The target is an antitoxin VbhA domain-containing protein from Micrococcaceae.

Target sequence: MEATEHESTLEHALDVARANAKQARLLVDHARARLASGEVTPERVAQLEELQRVADEDLQRVIREQ

Starting nanobody, numbered sequentially along the chain: EVQLLESGGGEVQPGGSLRLSCAASGFTSRLIIDSWYRQAPGKQREWVSVIISDIPTSYAESVKGRFTISRDNAKNTLYLQMSSLRAEDTAVYYCAKSLLLAQFVGGLPPDYWGQGTLVTVKP

Predicted complex (target, then binder):
């Protein structure tokens, strides 16, 4: 098995984890912007903040495993 | 390298219940984006349900109130509890996993698919 395939898989995992952390932050930001208008509930914001925490923790895990 | 294996399909009478399982192996993210799809004979594969980590589960309108998606994280296993089954629920059911939130939000298909398990609801 070529080392290039293994390295590409690890870089892909890091790229995925980074992209998801960024997307989770965007979701939180958009929800917070809609909180005052009532379009989004405080419960929904809290759910998205927890998703952001999970995505950030996953990114840190992937970094440690590199 | 992600592998998904569905099980639990079979024949059932109308109004009956089945529980589908999907065991996952290989490299996985702790951020979960898992879904069920189905394909009836001669039709296109259609989305059924999704579970994303700490976001409430979502369902296709045709199955709301009858199907429940869930996970057992310790076993890395996805479930679909199906109740009040109807003839139109007859299909091959697939579990699927998406890697990217942005891709999923954009409506793109999952990255990994199982082989499928057949559910037949008798007339």
């Amino acid at each position: 098995m070529e080392a290039t395939e293994h390295e590409s898989t690890l870089e892909h995992a890091l790229d995925v984890a980074r992209a998801n952390a960024k997307q989770a932050r965007l979701l939180v930001d958009h929800a917070r912007a809609r909180l005052a208008s009532g379009e989004v509930t405080p419960e929904r914001v809290a759910q998205l903040e927890e998703l952001q925490r999970v995505a950030d923790e996953d990114l840190q895990r992937v970094i440690r495993e590199q | 390298e992600v592998q998904l294996l569905e099980s639990g399909g079979g024949e059932v009478q109308p109004g009956g219940s089945l529980r589908l399982s999907c065991a996952a192996s290989g490299f996985t993210s702790r951020l979960i984006i898992d879904s069920w799809y189905r394909q009836a004979p001669g039709k296109q594969r259609e989305w059924v349900s999704v579970i994303i980590s700490d976001i409430p589960t979502s369902y296709a309108e045709s199955v709301k109130g009858r199907f429940t998606i869930s996970r057992d994280n310790a076993k890395n296993t996805l479930y679909l509890q199906m109740s009040s089954l109807r003839a139109e629920d007859t299909a091959v059911y697939y579990c699927a996993k998406s890697l990217l939130l942005a891709q999923f939000v954009g409506g793109l298909p999952p990255d990994y698919w199982g082989q499928g398990t057949l559910v037949t609801v008798k007339p």

All structures and binding outcomes here are computer predictions, not laboratory measurements.

The first design makes the substitution L31D in the nanobody's CDR1 loop and is predicted to bind far worse than the starting sequence, our baseline. L31 rests against the target's N20 and L51, whereas the aspartate version cannot be placed on the target with confidence. A likely reason is the cost of pulling a charged group out of water to sit beside a leucine.

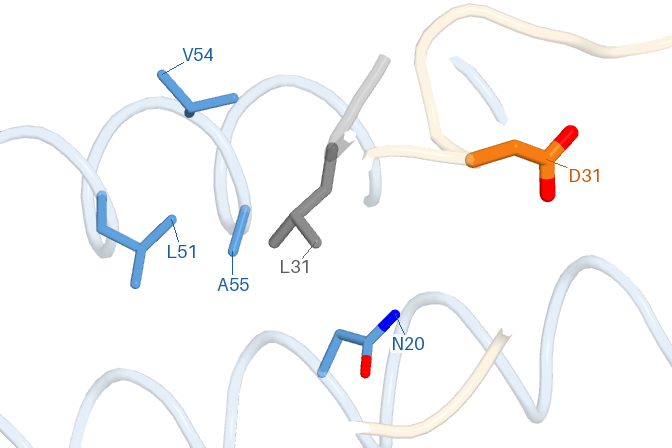
L31D laid onto the baseline pose, with the old side chain in gray, the new one in orange and target residues N20, L51, V54 and A55 in blue. Each close-up shows one of several predicted models, with close polar atoms joined by dashes; a bond that most other predictions lack is treated as absent in the text.

L101N, in CDR3, is also predicted to be very damaging. The backbone of L101 hydrogen-bonds to the target's N20, and the residue nestles against Q23 and A24. Asparagine is similar in size but polar, and it yields no reliable bound structure, which suggests that this spot needs a nonpolar side chain.

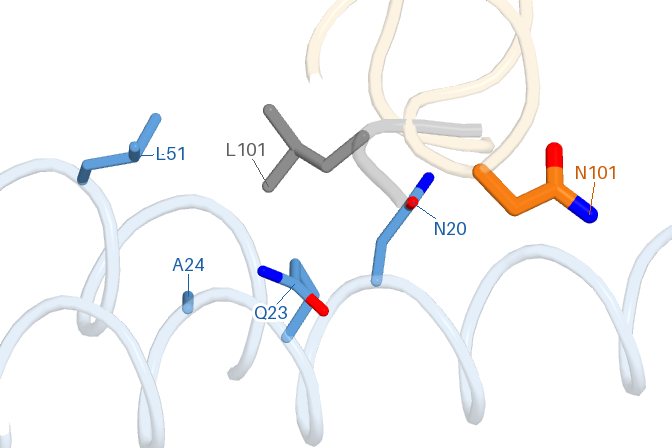
L101N superimposed on the baseline pose, beside target residues N20, Q23, A24 and L51.

In CDR2, I55R is predicted to bind worse. The isoleucine makes a hydrophobic contact with the target's L51, and with arginine the binding arrangement becomes uncertain. A long, positive side chain is probably a poor partner for that leucine, especially with the target's R44 nearby.

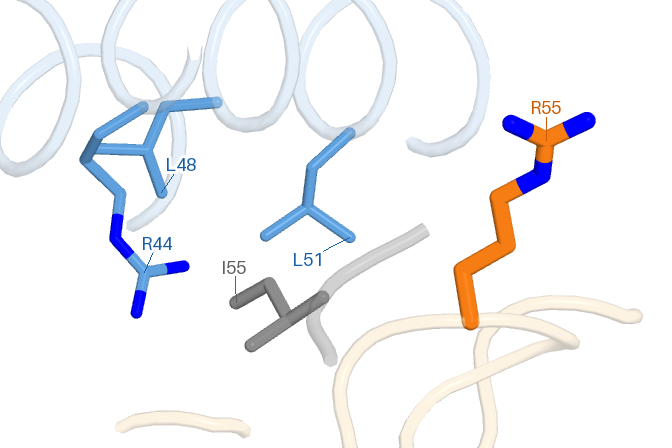
I55R laid onto the baseline pose, near target residues R44, L48 and L51.

With F104W in CDR3, the nanobody is predicted to bind far better, and this design becomes the baseline. F104 has no consistent contact with the target, and even the larger tryptophan only grazes its L27 and R44. Elsewhere, the binder's V105 settles against target residues Q23 and L27, while its F27 and A102 lose their contacts with A13 and Q23, respectively. The benefit may come more from reseating the loop than from anything the new ring touches.

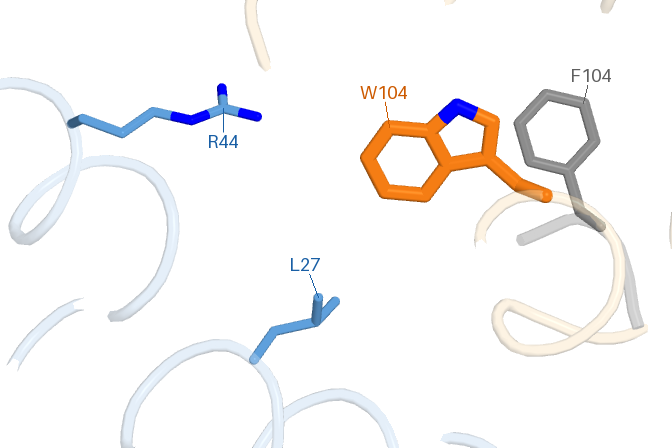
F104W with the target's L27 and R44.

The next design adds I55A and is predicted to bind worse. In this baseline, I55 lies against the target's Q47 and L51, both of which alanine can hardly reach. The binder's L31 picks up a contact with L51, but that apparently does not make up for the hydrophobic surface removed.

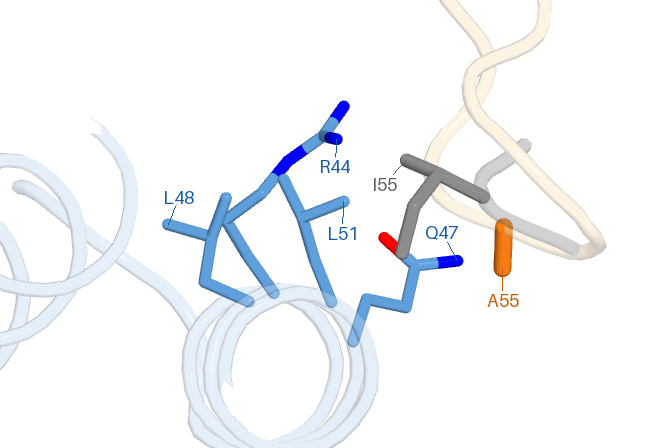
I55A among target residues R44, Q47, L48 and L51.

L101A is predicted to be highly damaging. Besides its backbone hydrogen bond, L101 now fits among the target's N20, Q23, A24 and L51, and trimming it to alanine leaves no dependable complex. Alanine is nonpolar and has the same backbone groups, so the bulk of the leucine seems to matter as well.

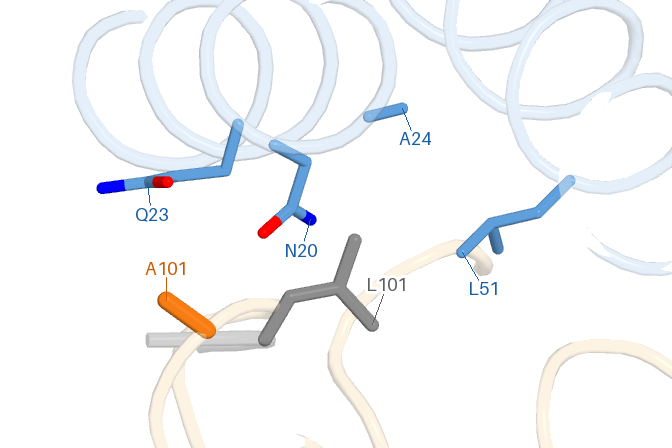
L101A with target residues N20, Q23, A24 and L51.

Back in CDR1, the L31T design is predicted to bind much worse. The baseline leucine leans on the target's N20, while the threonine variant has no convincing placement. Threonine is uncharged, so charge alone cannot explain the sensitivity here. Both it and aspartate probably lack the nonpolar reach of leucine.

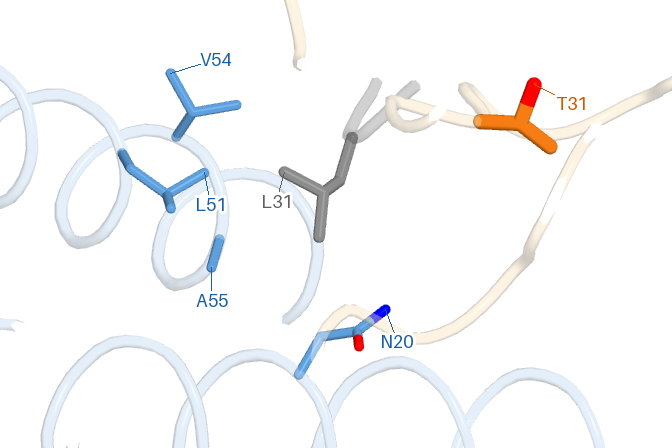
L31T overlaid on the baseline pose, with target residues N20, L51, V54 and A55.

S58E, in CDR2, is predicted to be advantageous and joins F104W in the baseline. The binder's S58 makes no lasting contact with the target, but glutamate forms a salt bridge with the target's R44. Its extra length and negative charge suit an arginine that serine leaves unengaged, which plausibly accounts for the gain.

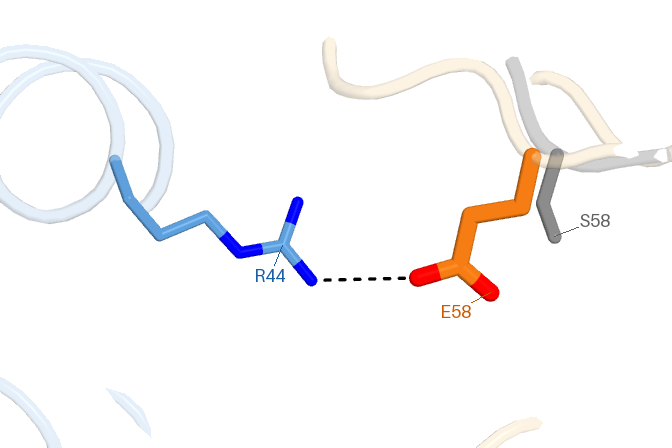
S58E and the target's R44.

L99I, a swap between isomers in CDR3, is predicted to bind worse. The backbone hydrogen bond to the target's N20 survives, and isoleucine adds a contact with V16. Along the loop, the binder's A102 regains the target's Q23, while L101 loses its close fit against N20. Isoleucine branches right next to the backbone, at the beta carbon, and may nudge the loop into a less favorable shape.

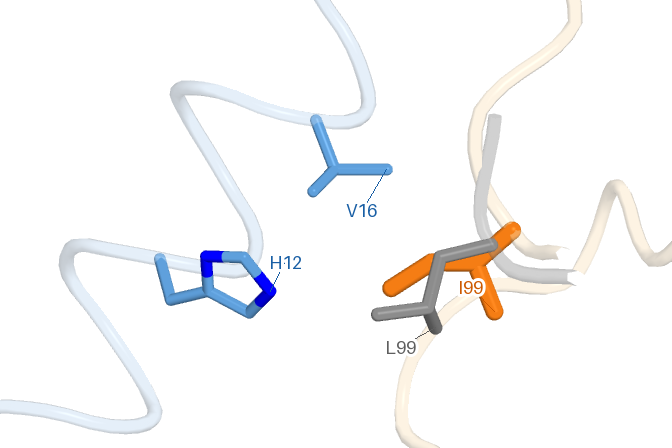
L99I beside target residues H12 and V16.

The design carrying I55W is predicted to bind far worse. I55 touches the target's Q47, E50 and L51, and tryptophan trades E50 for L48. The binder also loses the salt bridge from E58 to R44, and its A102 replaces V105 against the target's Q23. The large ring seems to fit only by disturbing contacts elsewhere.

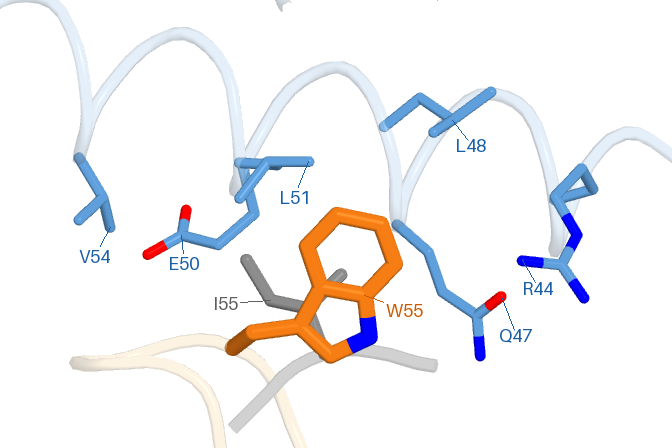
I55W surrounded by target residues R44, Q47, L48, E50, L51 and V54.

In CDR3, L100T is predicted to be severely damaging. L100 sits against the target's V16, a natural pairing of two aliphatic side chains. The shorter, more polar threonine only skims V16 and N20, so it likely leaves that hydrophobic patch poorly covered.

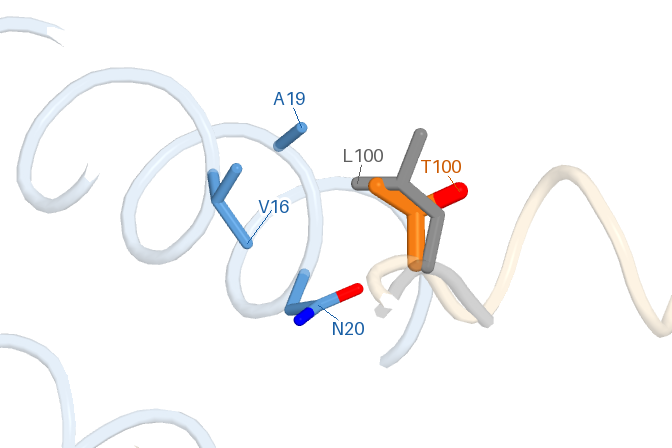
L100T with the target's V16, A19 and N20.

One position earlier, L99V is predicted to bind much worse. Leucine and valine make the same backbone hydrogen bond to the target's N20, so the contacts do not explain the drop. Valine does share isoleucine's beta branch and is smaller, which would fit a position that prefers both the shape and the size of leucine.

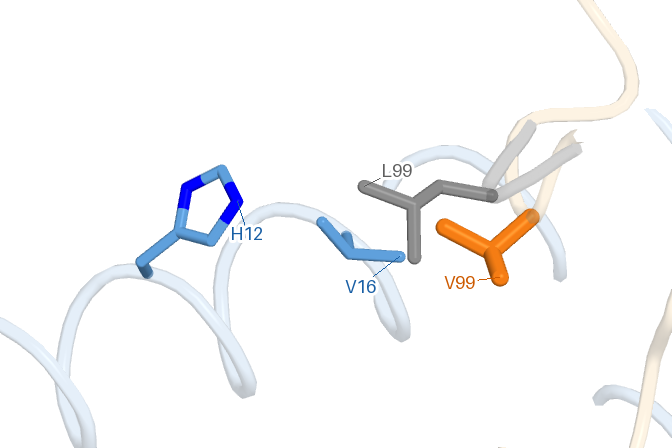
L99V next to target residues H12 and V16.

P56I, in CDR2, is predicted to bind better and is carried forward with F104W and S58E. Isoleucine lies against the target's Q47 just as proline does, but the neighboring I55 gains a backbone hydrogen bond to that glutamine. Proline's ring restricts the main chain, so removing it may let the loop adopt the geometry this bond needs.

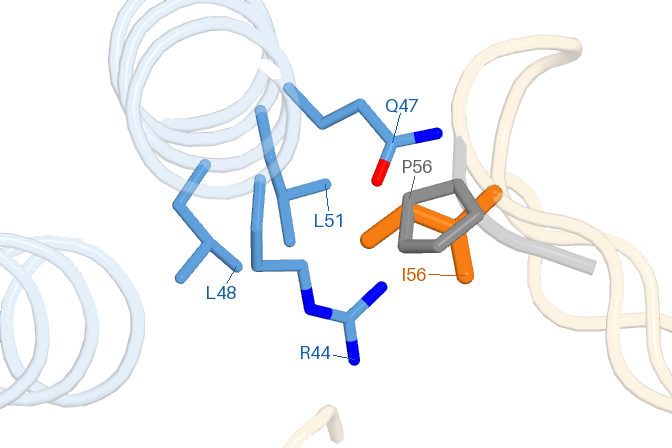
P56I with target residues R44, Q47, L48 and L51.

R30Q, in CDR1, is predicted to be tolerated, with no clear gain, so the baseline stays. R30 makes a backbone hydrogen bond to the target's D58 and touches D58 and R61, but it also holds a positive charge near the target's R61 and R64. Glutamine keeps the D58 interactions and sheds both the R61 contact and the like-charge pairing, changes that may cancel out.

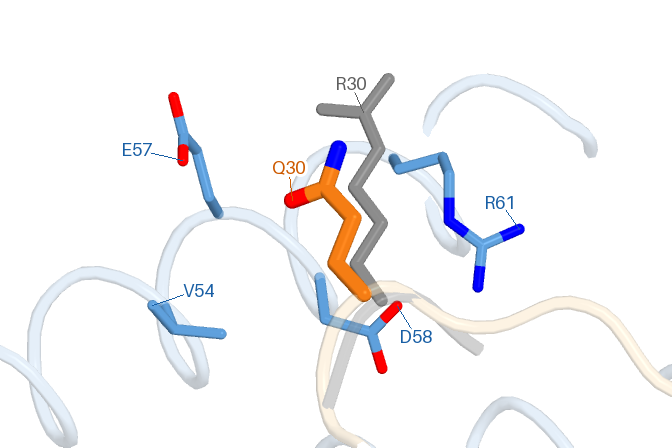
R30Q near target residues V54, E57, D58 and R61.

Next door, S29G leaves predicted binding about the same and is not kept. Serine hydrogen-bonds to the target's D58, whereas glycine only brushes D58 and R61. The backbone hydrogen bond from the binder's T28 to R61 goes too. These bonds may contribute little overall, perhaps because water can satisfy the same groups.

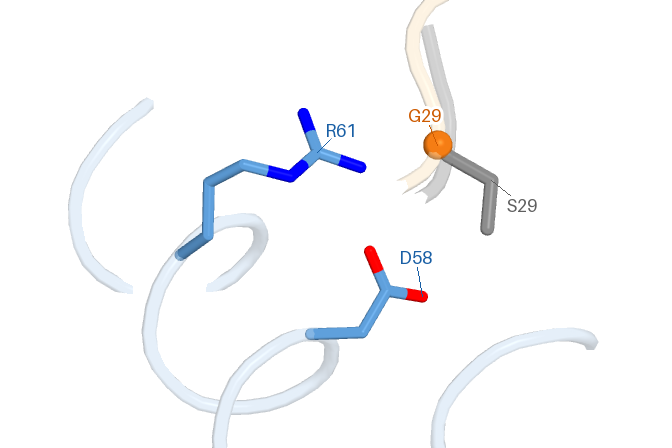
S29G with the target's D58 and R61.

V105I, in CDR3, is predicted to be neutral, and valine remains in the baseline. V105 meets the target's Q23 and L27, while isoleucine retains only L27. Either branched side chain appears to be an adequate hydrophobic partner for that leucine.

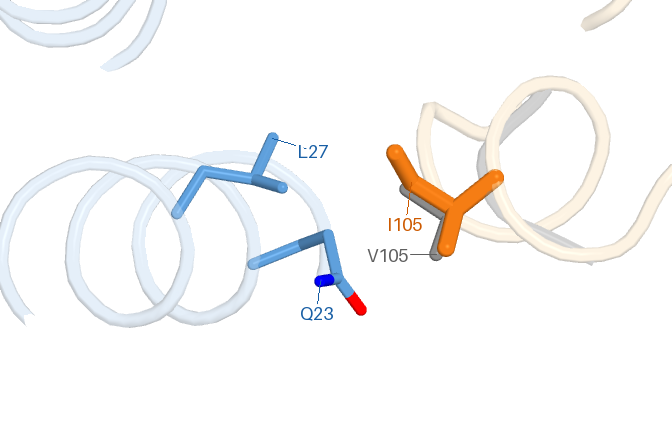
V105I beside target residues Q23 and L27.

The R30N design is predicted to bind about as well as the baseline and does not replace it. Like glutamine, asparagine preserves the backbone hydrogen bond and contact with the target's D58, gives up R61 and removes the positive charge. Together, the two substitutions suggest that this position depends little on its arginine side chain.

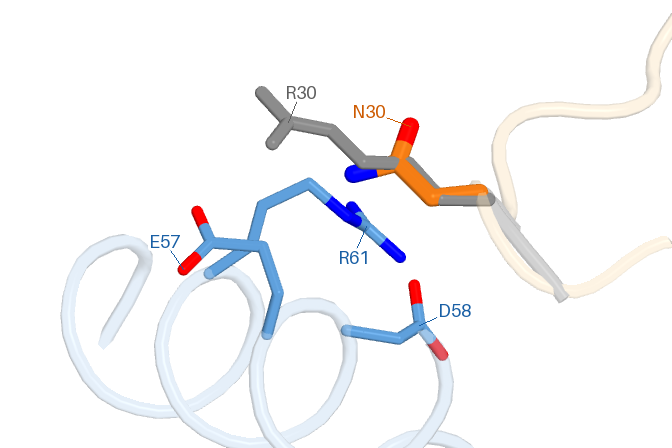
R30N with target residues E57, D58 and R61.

With L101H, predicted binding is far worse. Leucine's backbone bond to N20 and its fit among the target's N20, Q23, A24 and L51 give way to an uncertain complex. Histidine offers bulk, but its flat, polar ring is probably a poor substitute for a branched hydrocarbon.

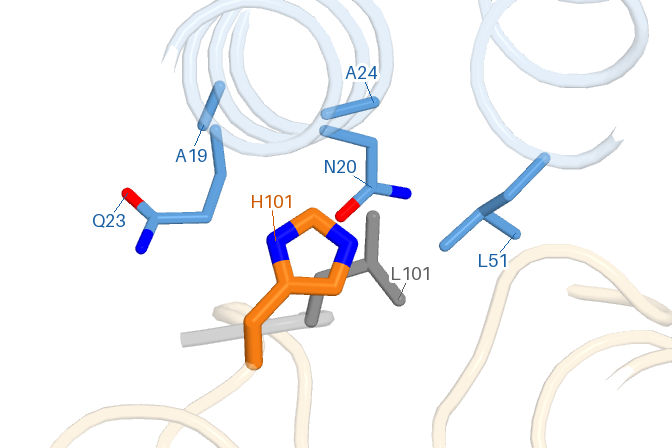
L101H among target residues A19, N20, Q23, A24 and L51.

L101G is likewise predicted to be very damaging. Glycine removes the side chain that fills this same niche, and no trustworthy bound arrangement emerges. It also makes the loop more flexible, which could make the backbone hydrogen bond to the target's N20 harder to hold.

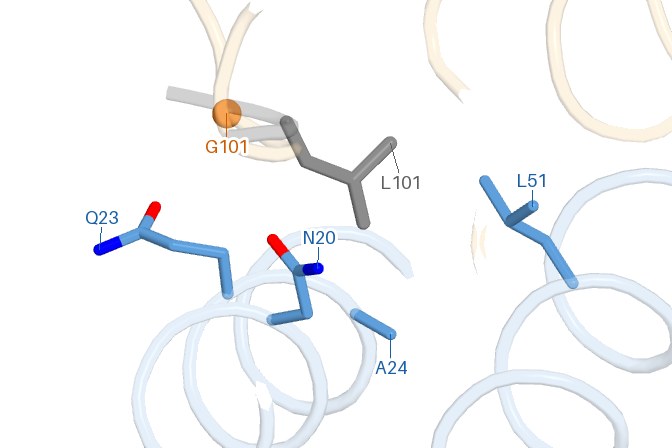
L101G with the target's N20, Q23, A24 and L51.

The highest-ranked design in the series combines P56I, S58E and F104W. It has a confidently modelled interface and is predicted to bind far better than the starting nanobody.

Its sequence: EVQLLESGGGEVQPGGSLRLSCAASGFTSRLIIDSWYRQAPGKQREWVSVIISDIITEYAESVKGRFTISRDNAKNTLYLQMSSLRAEDTAVYYCAKSLLLAQWVGGLPPDYWGQGTLVTVKP

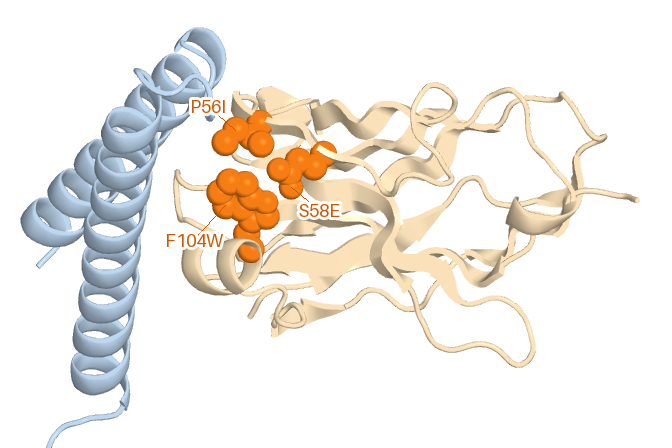
The whole final complex, with the target in pale blue, the binder in pale orange and the substituted side chains I56, E58 and W104 as orange spheres.

Against this helical surface, the predictions favor a binder that gathers leucines around the target's V16, N20 and L51. The binder's L99 and L101 hydrogen-bond to N20 through their backbones, L100 covers V16, and L31 rests against N20. L101 also fills the niche beside Q23, A24 and L51. Every replacement tried at these four positions lowers predicted binding, so smaller or more polar side chains are best avoided, as is beta branching at 99.

In CDR2, the predictions favor a medium-sized hydrophobic residue at 55 against the target's Q47 and L51, with isoleucine preferred to alanine, arginine or tryptophan. They also favor isoleucine over proline at 56, and a glutamate at 58 to pair with the target's R44. In CDR3, they prefer tryptophan to phenylalanine at 104, with valine or isoleucine at 105 to meet the target's L27. There is more freedom at binder positions 29 and 30, facing the target's D58 and R61, where glycine at 29 or a neutral amide at 30 makes little predicted difference.